# A nanobody against a Flavobacteriaceae C40 family peptidase

Target, a C40 family peptidase from Flavobacteriaceae: MELLAIANSYKDVPYKAGGTTRRGMDCSGLVYISFKKVGVQLPRSSSAMSVKGEKISLKKVQSGDLLFFDISRLEGGINHVGLVTSIDKGDIRFIHSTTSQGVIVSSMDETYWKEEFVIAKRIF

Starting nanobody, numbered sequentially along the chain: DVQLVESGGGSVQAGGSLRLSCAASGRISSIAYLAWFRQAPGKEREFVVAIVKRINSISYADSVKGRFTISVDNAKDTVYLQMNSLKPEDTAVYYCAAQRYSEYDGTIRFYWGLGTQVTVSS

Backbone model:
């Protein structure tokens, strides 16, 4: 039961606020349940998760690290989280649950995600 | 790569105790995630307990809280699982597990032992 294999198994699960199941999950729900299955209890919200672990610069990010975002710089700061699944020649890819597409893999090379990025954290 | 070898399994009566050992190849102090999982016949492998050193966390499955204790002896490169107040439902093959990052490509790698049988009779 490996963390990345677990998280990837949720691809295409639709978005559901508060959800943690294959019927629907939100961004922190995906991360919460994936880590829970390997015995790591994280806080349920993305903002609370962001205070855990060691801060990692984007240059040093590895698979298994968490990426935190402040989408549209909305009130409350950090409001989104994804889990890094691979690094290929500097291209950081992460799995996350999005309101429009459910659970997908996105790239930090996309301007949108690069601009909304706040902090990366290493739990392991 | 890390090799993990479990020992200490056996048969006990309900209410008894066993202590499992997991010997690691290489230095266990450098391994950030150490865990025990178990698999009963006809069931999926399930989480028992994990240590995540970076966040100073030890987490137990609800079914074993208060009865099982994980510990680490860095000098001996060994992880232990003390199992007290054993129940028939604890019967399973117990696996030691570790995670570490590859220094070459940053890929997180998960390593399993071969397992040790624990049988608890009523």
């Amino acid at each position: 039961m490996e963390l990345l294999a677990i998280a990837n198994s949720y691809k295409d699960v639709p978005y559901k606020a508060g959800g943690t199941t294959r019927r629907g999950m939100d961004c922190s729900g995906l991360v919460y349940i994936s880590f829970k299955k390997v015995g790591v209890q994280l806080p349920r919200s993305s903002s609370a998760m962001s205070v855990k672990g060691e801060k990692i610069s984007l240059k040093k990010v590895q698979s298994g690290d968490l990426l935190f975002f402040d989408i549209s710089r909305l009130e409350g700061g950090i409001n989104h989280v994804g889990l890094v699944t691979s690094i290929d020649k500097g291209d950081i890819r992460f799995i996350h649950s999005t309101t429009s597409q459910g659970v997908i893999v996105s790239s930090m090379d996309e301007t949108y995600w690069k601009e909304e990025f706040v902090i990366a954290k290493r739990i392991f | 790569d890390v090799q993990l070898v479990e020992s200490g399994g056996g048969s006990v009566q309900a209410g008894g105790s066993l202590r499992l050992s997991c010997a690691a190849s290489g230095r266990i102090s450098s391994i950030a995630y150490l865990a025990w999982f178990r698999q009963a016949p006809g069931k999926e492998r399930e989480f028992v307990v994990a240590i995540v050193k970076r966040i100073n966390s030890i987490s137990y499955a609800d079914s074993v809280k208060g009865r099982f204790t994980i510990s680490v002896d860095n000098a001996k490169d060994t992880v232990y699982l003390q199992m007290n107040s054993l129940k028939p439902e604890d019967t399973a093959v117990y696996y030691c597990a570790a995670q570490r990052y590859s220094e070459y490509d940053g890929t997180i790698r998960f390593y399993w032992g071969l397992g040790t049988q624990v049988t608890v009779s009523s």

All structures and binding effects here were computed, not measured, and may be mistaken.

## The loops around the target's V38 and F124

The variant Y33V + R54K + I55V came out far behind the starting nanobody in the prediction, with no reliable binding position. In the original, Y33 of CDR1 lay against the target's V38 and F124 and hydrogen-bonded to the V38 backbone. In CDR2, R54 formed a salt bridge with the target's E54 and a hydrogen bond to the F124 backbone, while I55 touched the target's I123. Valine lacks tyrosine's reach and hydroxyl, and lysine offers fewer hydrogen-bonding options than arginine, but the three changes could not be separated. The starting nanobody remained the template for further changes.

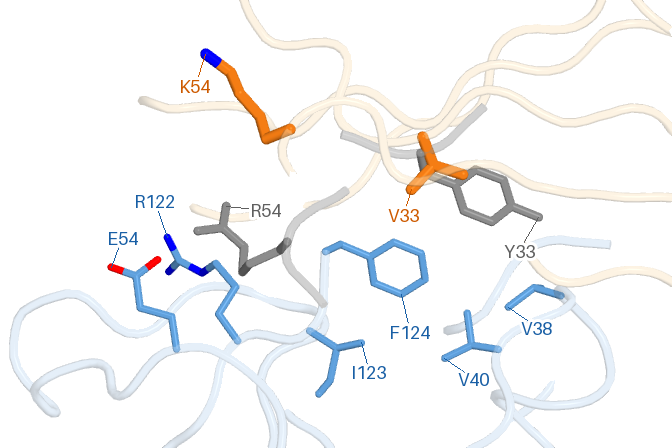
R54K and Y33V overlaid on the starting pose near the target's V38, E54 and F124, with old side chains gray, new ones orange and target residues blue. Dashes in these pictures mark polar contacts in a single prediction; the text goes by what most predictions agree on, which may be fewer bonds.

Y33L + S59N was predicted to bind far worse and also gave no dependable pose. The binder's S59, in CDR2, had only grazed the target's G39, so the larger loss was probably at position 33. Leucine is hydrophobic, but its side chain cannot hydrogen-bond to the target's V38 backbone.

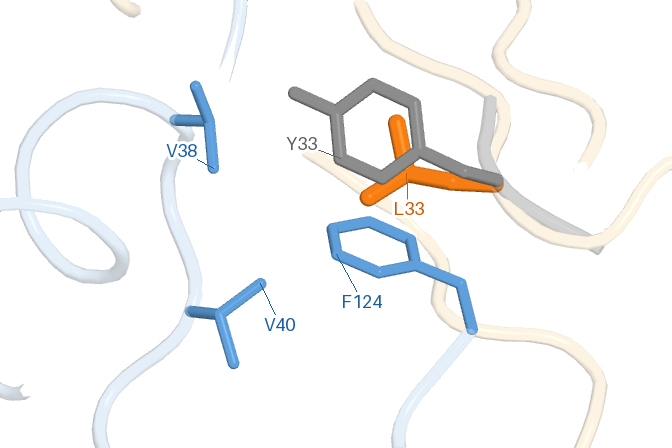
Y33L overlaid on the starting pose beside the target's V38, V40 and F124.

Q99M + Y101I, both in CDR3, was predicted to improve binding and became the template. M99 kept glutamine's contact with the target's F124, offering that ring a less polar partner. I101 still touched the target's Q62 but gave up tyrosine's contact with R122 and its hydrogen bond to the S63 backbone. Elsewhere, the binder's A32, A50 and I108 gained contacts with the target's F124, G39 and G64, respectively. A closer overall fit may have outweighed the lost bond.

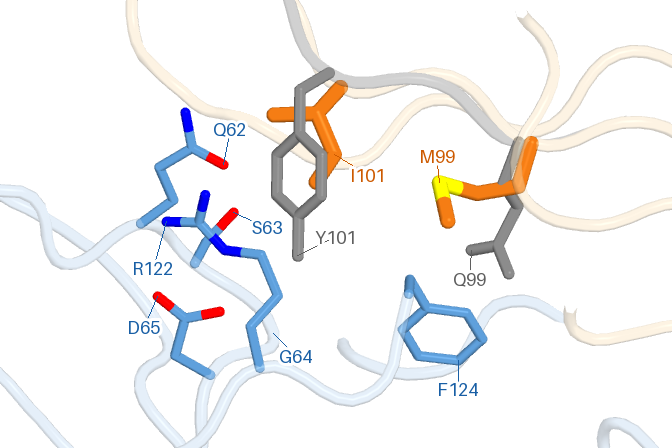
Y101I and Q99M near the target's Q62, S63, R122 and F124.

Y33Q alone was predicted to diminish binding sharply, leaving the nanobody without a credible placement. Glutamine can donate a hydrogen bond, but it is shorter and more flexible than tyrosine and has no ring to lay against the target's V38 and F124. Polarity alone was apparently not enough here.

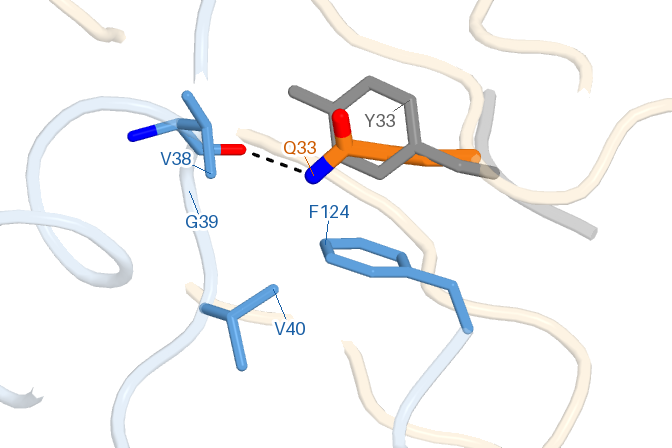
Y33Q beside the target's V38, G39, V40 and F124.

## CDR3 at the target's S63 and CDR2 at its I123

With I101W, the nanobody came out ahead in the prediction, and tryptophan was carried forward. Isoleucine had reached only the target's Q62, whereas tryptophan also covered R122 and F124 and hydrogen-bonded to the S63 backbone. The broad indole ring, with its NH donor, plausibly suited this mix of polar and nonpolar surface in that template.

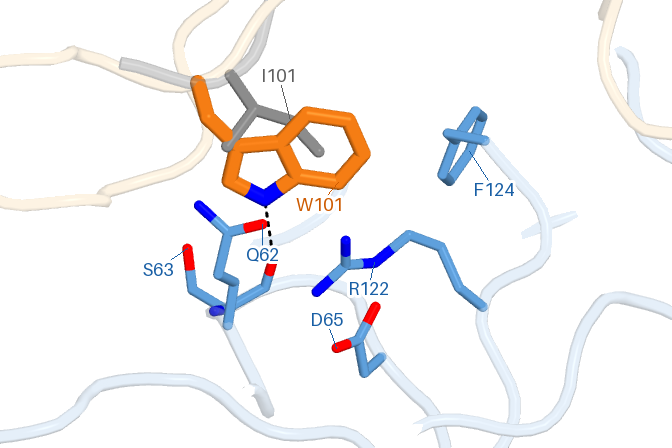
I101W among the target's Q62, S63, R122 and F124.

I55L + N56D left predicted binding about the same and was not adopted. Leucine met the target's I123 as isoleucine had, and neither asparagine nor aspartate at CDR2 position 56 made lasting contact with the target. The binder's R54 settled against the target's E54, without evident benefit.

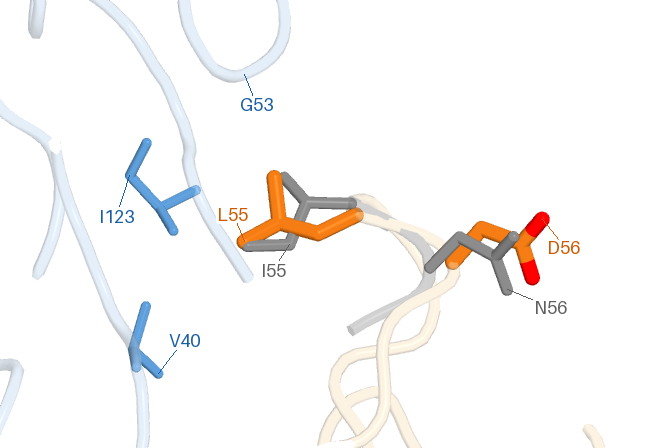
I55L and N56D near the target's V40, G53 and I123.

The same pair with a CDR3 change added, I55L + N56D + I108L, was predicted to boost binding, and all three entered the template. Since the pair had been neutral, the gain pointed to I108L. Leucine kept the main-chain hydrogen bond to the target's S63 and the contact with F124, though it no longer rested on L4 or S63. The binder's M99 newly reached the target's V38. Leucine branches farther from the backbone than isoleucine, which may have let the loop sit more comfortably.

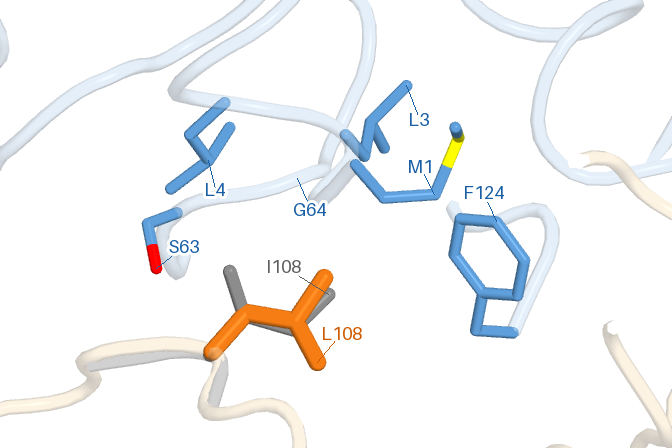
I108L near the target's L4, S63, G64 and F124.

A32F + Y33S + R54L was predicted to impair binding severely, and no trustworthy complex emerged. Phenylalanine added bulk where alanine already touched the target's F124, and serine removed the ring at position 33. Leucine could reproduce neither the salt bridge to the target's E54 nor arginine's hydrogen bonding. Any of these could have been responsible.

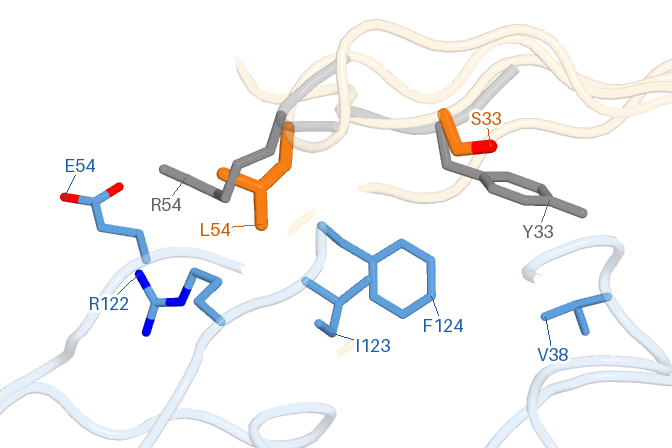
R54L and Y33S overlaid on the template's pose near the target's V38, E54, R122 and F124.

S59G + W101I was predicted to bind better and became the template. Glycine lost the hydrogen bond that S59 had by then formed with the target's G39 backbone. Isoleucine touched the target's Q62 and S63 but gave up tryptophan's hydrogen bond and its contacts with R122 and F124. Meanwhile, the binder's Y33 and V52 gained the target's V40, and L55 gained its K52, while R54 lay less closely against F124. The nanobody seemed to have shifted toward V40. Because I101W had earlier been favored, the preferred residue at 101 probably depended on the rest of the binder.

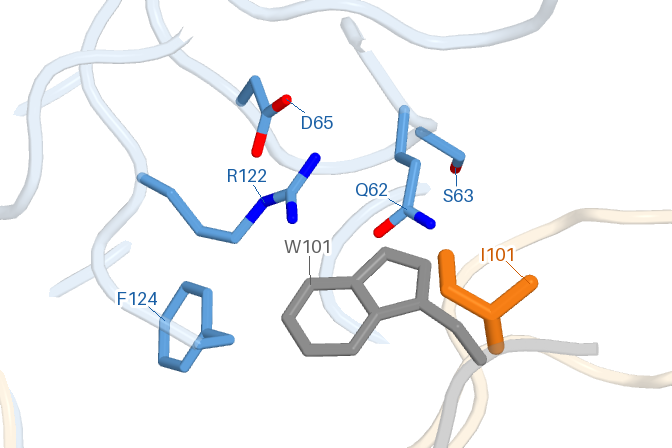
W101I beside the target's Q62, S63, R122 and F124.

L55Y + L108I came out far behind in the prediction, its placement on the target uncertain. The binder's L55 had fitted against the target's K52 and I123, where a tyrosine ring may have been too bulky. L108I also reversed an earlier favorable change. Isoleucine at 108 had supported a defined pose before, which cast more suspicion on the tyrosine without isolating it.

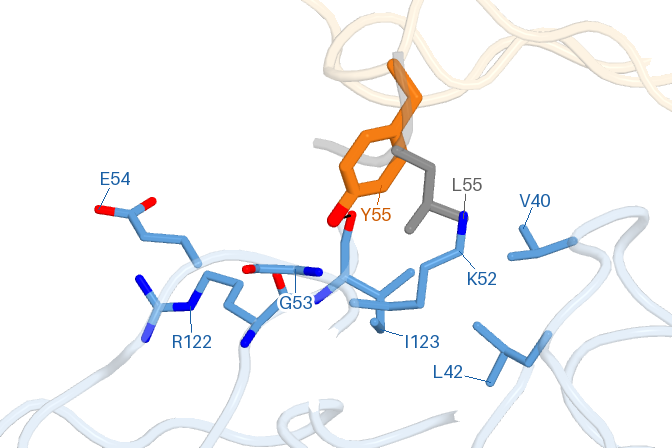
L55Y near the target's V40, K52, G53 and I123.

## The target's N-terminus and the patch around its V40

I101H + F110R was predicted to diminish binding greatly, even though histidine hydrogen-bonded to the target's Q62 and S63 backbone. In CDR3, F110 had covered the target's M1, E2 and V38, with a main-chain hydrogen bond to E2. Arginine merely touched E2 and formed no salt bridge. The binder's framework residue F37 also lost the target's M1, and L108 lost G64. The new polar bonds apparently could not make up for the lost packing.

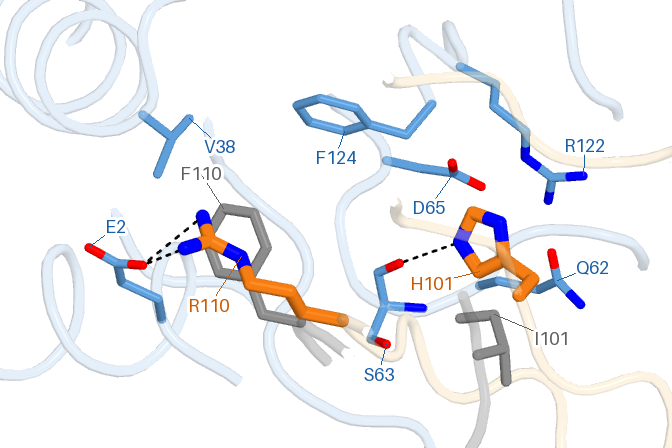
F110R and I101H near the target's E2, V38, Q62 and S63.

For V52W + L55T + F110G, the prediction was much worse binding, with no well-defined pose. Tryptophan may have crowded the spot where the binder's V52, in CDR2, met the target's V40. Threonine offered less hydrophobic surface to the target's K52 and I123, and glycine removed the ring covering M1 and V38. Their separate effects remained unknown.

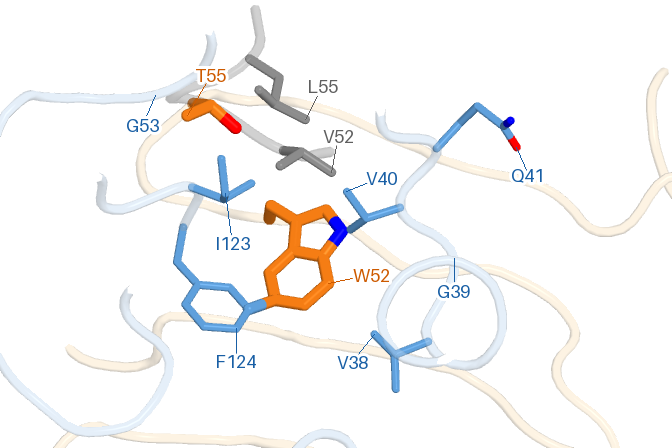
V52W and L55T near the target's V38, V40 and I123.

A32G + L55I came out about level in the prediction, so the template stood. Glycine only brushed the target's F124, which alanine had contacted more fully. Isoleucine preserved leucine's contacts with the target's K52 and I123, and the binder's V52 also reached I123. Position 55 again seemed to accept either isomer.

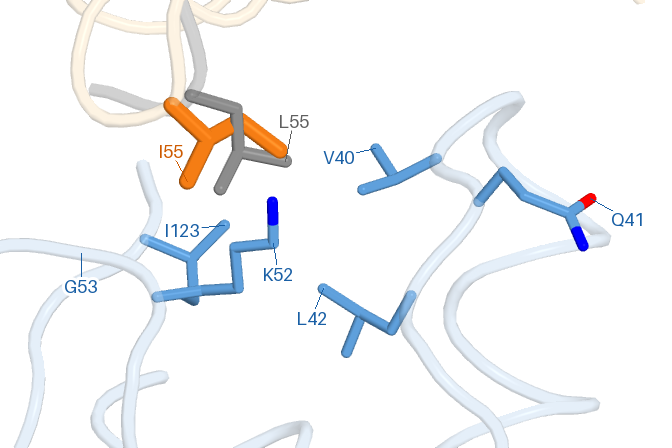
L55I beside the target's V40, K52 and I123.

## CDR3 and the neighboring loops

L108S + R109K was predicted to bind far worse. The binder's L108 had lain against the target's S63, G64 and F124 and made a main-chain hydrogen bond to S63. Serine lost all of this and only skimmed Q62, while lysine lost R109's faint contact with the target's E2. The binder's R54 drew closer to the target's E54 and F124, but contacts with V40 and M1 fell away. Serine has the same main-chain groups as leucine, so the hydrophobic side chain had probably helped hold that hydrogen bond in place.

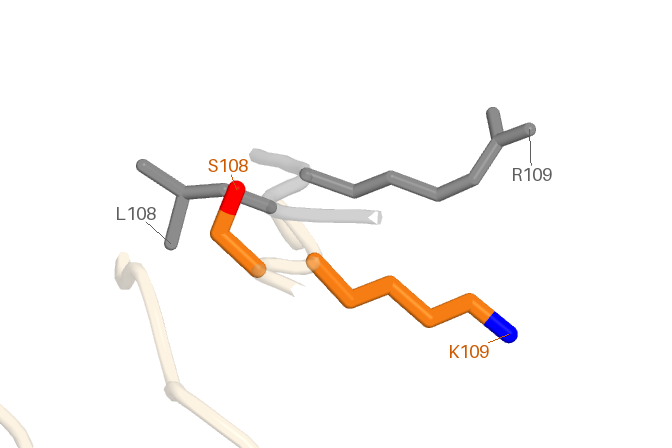
L108S and R109K, with the template overlaid on the variant's pose and no target residue near enough to be drawn.

I101Y came out behind in the prediction. Tyrosine kept the target's Q62 and reached R122 and F124, but lost S63 and did not recover its original hydrogen bond there. The binder's V52 and R54 gained contact with F124, while Y33 and V52 left the target's V40 and L55 left its K52. This largely undid the shift seen with S59G + W101I, suggesting that in this template a ring at 101 gained local contacts at the expense of more useful ones elsewhere.

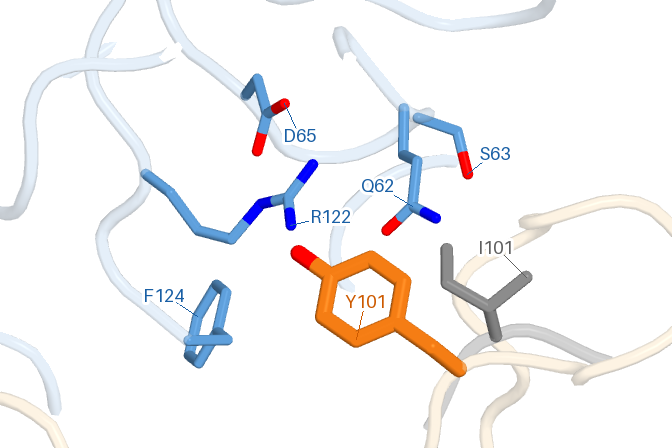
I101Y beside the target's Q62, S63, R122 and F124.

V52I + T107F + F110I made little difference to predicted binding and was set aside. The binder's I52 still met the target's V40. In CDR3, F107 rested on the target's L4, T85 and S86, where threonine had made only glancing contact. I110 kept the target's E2 but lost M1, V38 and the main-chain hydrogen bond. A gain at 107 may have offset a loss at 110.

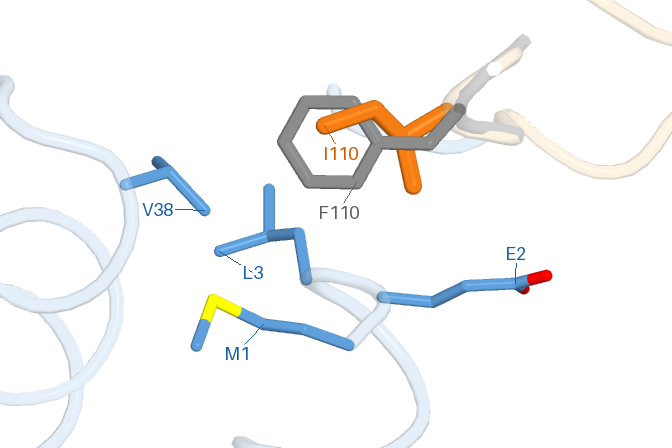
F110I near the target's M1, E2, L3 and V38.

Y33M + F110I was predicted to impair binding heavily and yielded no reliable pose. Methionine could replace neither tyrosine's hydrogen bond to the target's V38 nor its flat surface against V40 and F124. F110I had just been tolerated alongside other changes, so Y33M was the likelier cause, consistent with every other replacement of Y33.

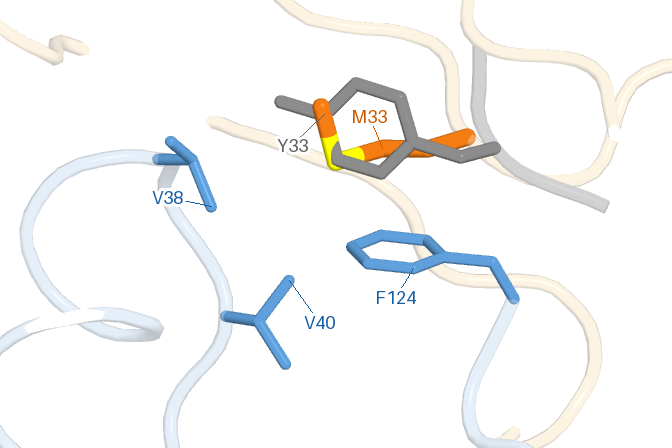
Y33M beside the target's V38, V40 and F124.

With R54G + I101L + L108F, the nanobody came out far behind in the prediction. Glycine gave up the salt bridge to the target's E54 and the hydrogen bond to F124, and scarcely reached I123. L101 and F108 made only slight contact around the target's Q62, and the main-chain bond from 108 to S63 disappeared. The binder's F110 also lost its bond to the target's E2, and F37 lost M1. The interface had loosened broadly, and no single change could be blamed.

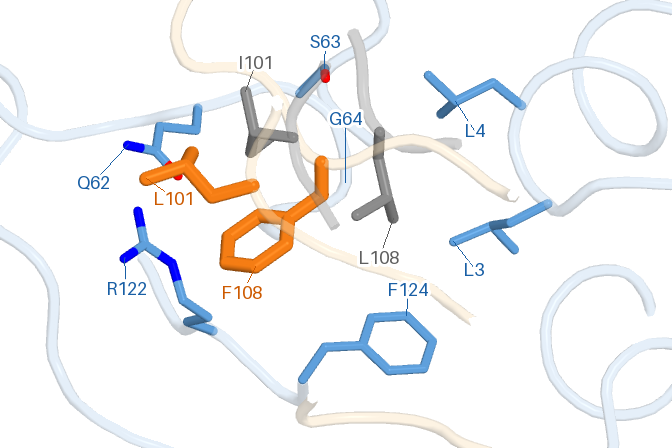
L108F and I101L near the target's Q62, S63, G64 and F124.

## The whole interface

The best design carried I55L + N56D + S59G + Q99M + Y101I + I108L. It was predicted to bind far better than the starting nanobody, and its interface was modelled with confidence.

Final nanobody: DVQLVESGGGSVQAGGSLRLSCAASGRISSIAYLAWFRQAPGKEREFVVAIVKRLDSIGYADSVKGRFTISVDNAKDTVYLQMNSLKPEDTAVYYCAAMRISEYDGTLRFYWGLGTQVTVSS

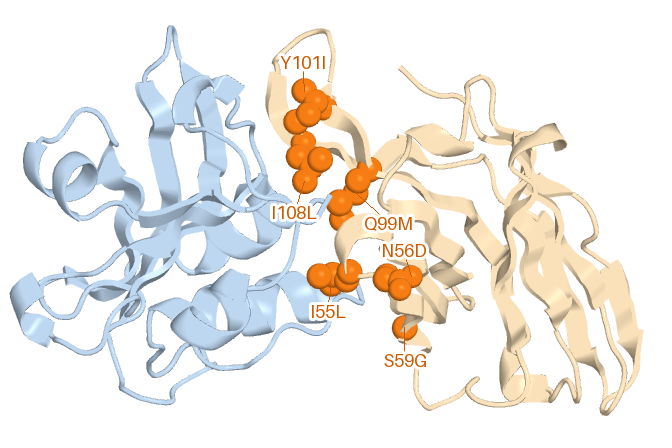
The final complex, with the target pale blue, the binder pale orange and side chains that differ from the start shown as orange spheres.

The predictions favored a binder that surrounded the target's V38, V40 and F124 with hydrophobic side chains and fastened itself with hydrogen bonds to the loop backbone. Tyrosine at binder position 33 did both, and every variant lacking it was predicted to bind far worse. M99 and the framework's F47 added nonpolar contact. Arginine at 54 paired with the target's E54 and bonded to F124 despite the nearby positive charge of R122, although it was never changed alone.

In CDR3, the predictions favored leucine at 108, with its main chain bonded to the target's S63, and retained phenylalanine at 110 over M1, E2 and V38. Position 101 depended on context: tryptophan led earlier, but isoleucine beat tyrosine once G59 was present. Moderately sized aliphatic residues suited the binder's positions 52 and 55.

The changes to avoid, on these predictions, were replacement of Y33 and, less certainly, loss of R54, bulky rings at 52 or 55, serine or phenylalanine at 108, and arginine or glycine at 110. Extra contacts at one position were no advantage when they came with a loss of packing across the rest of the interface.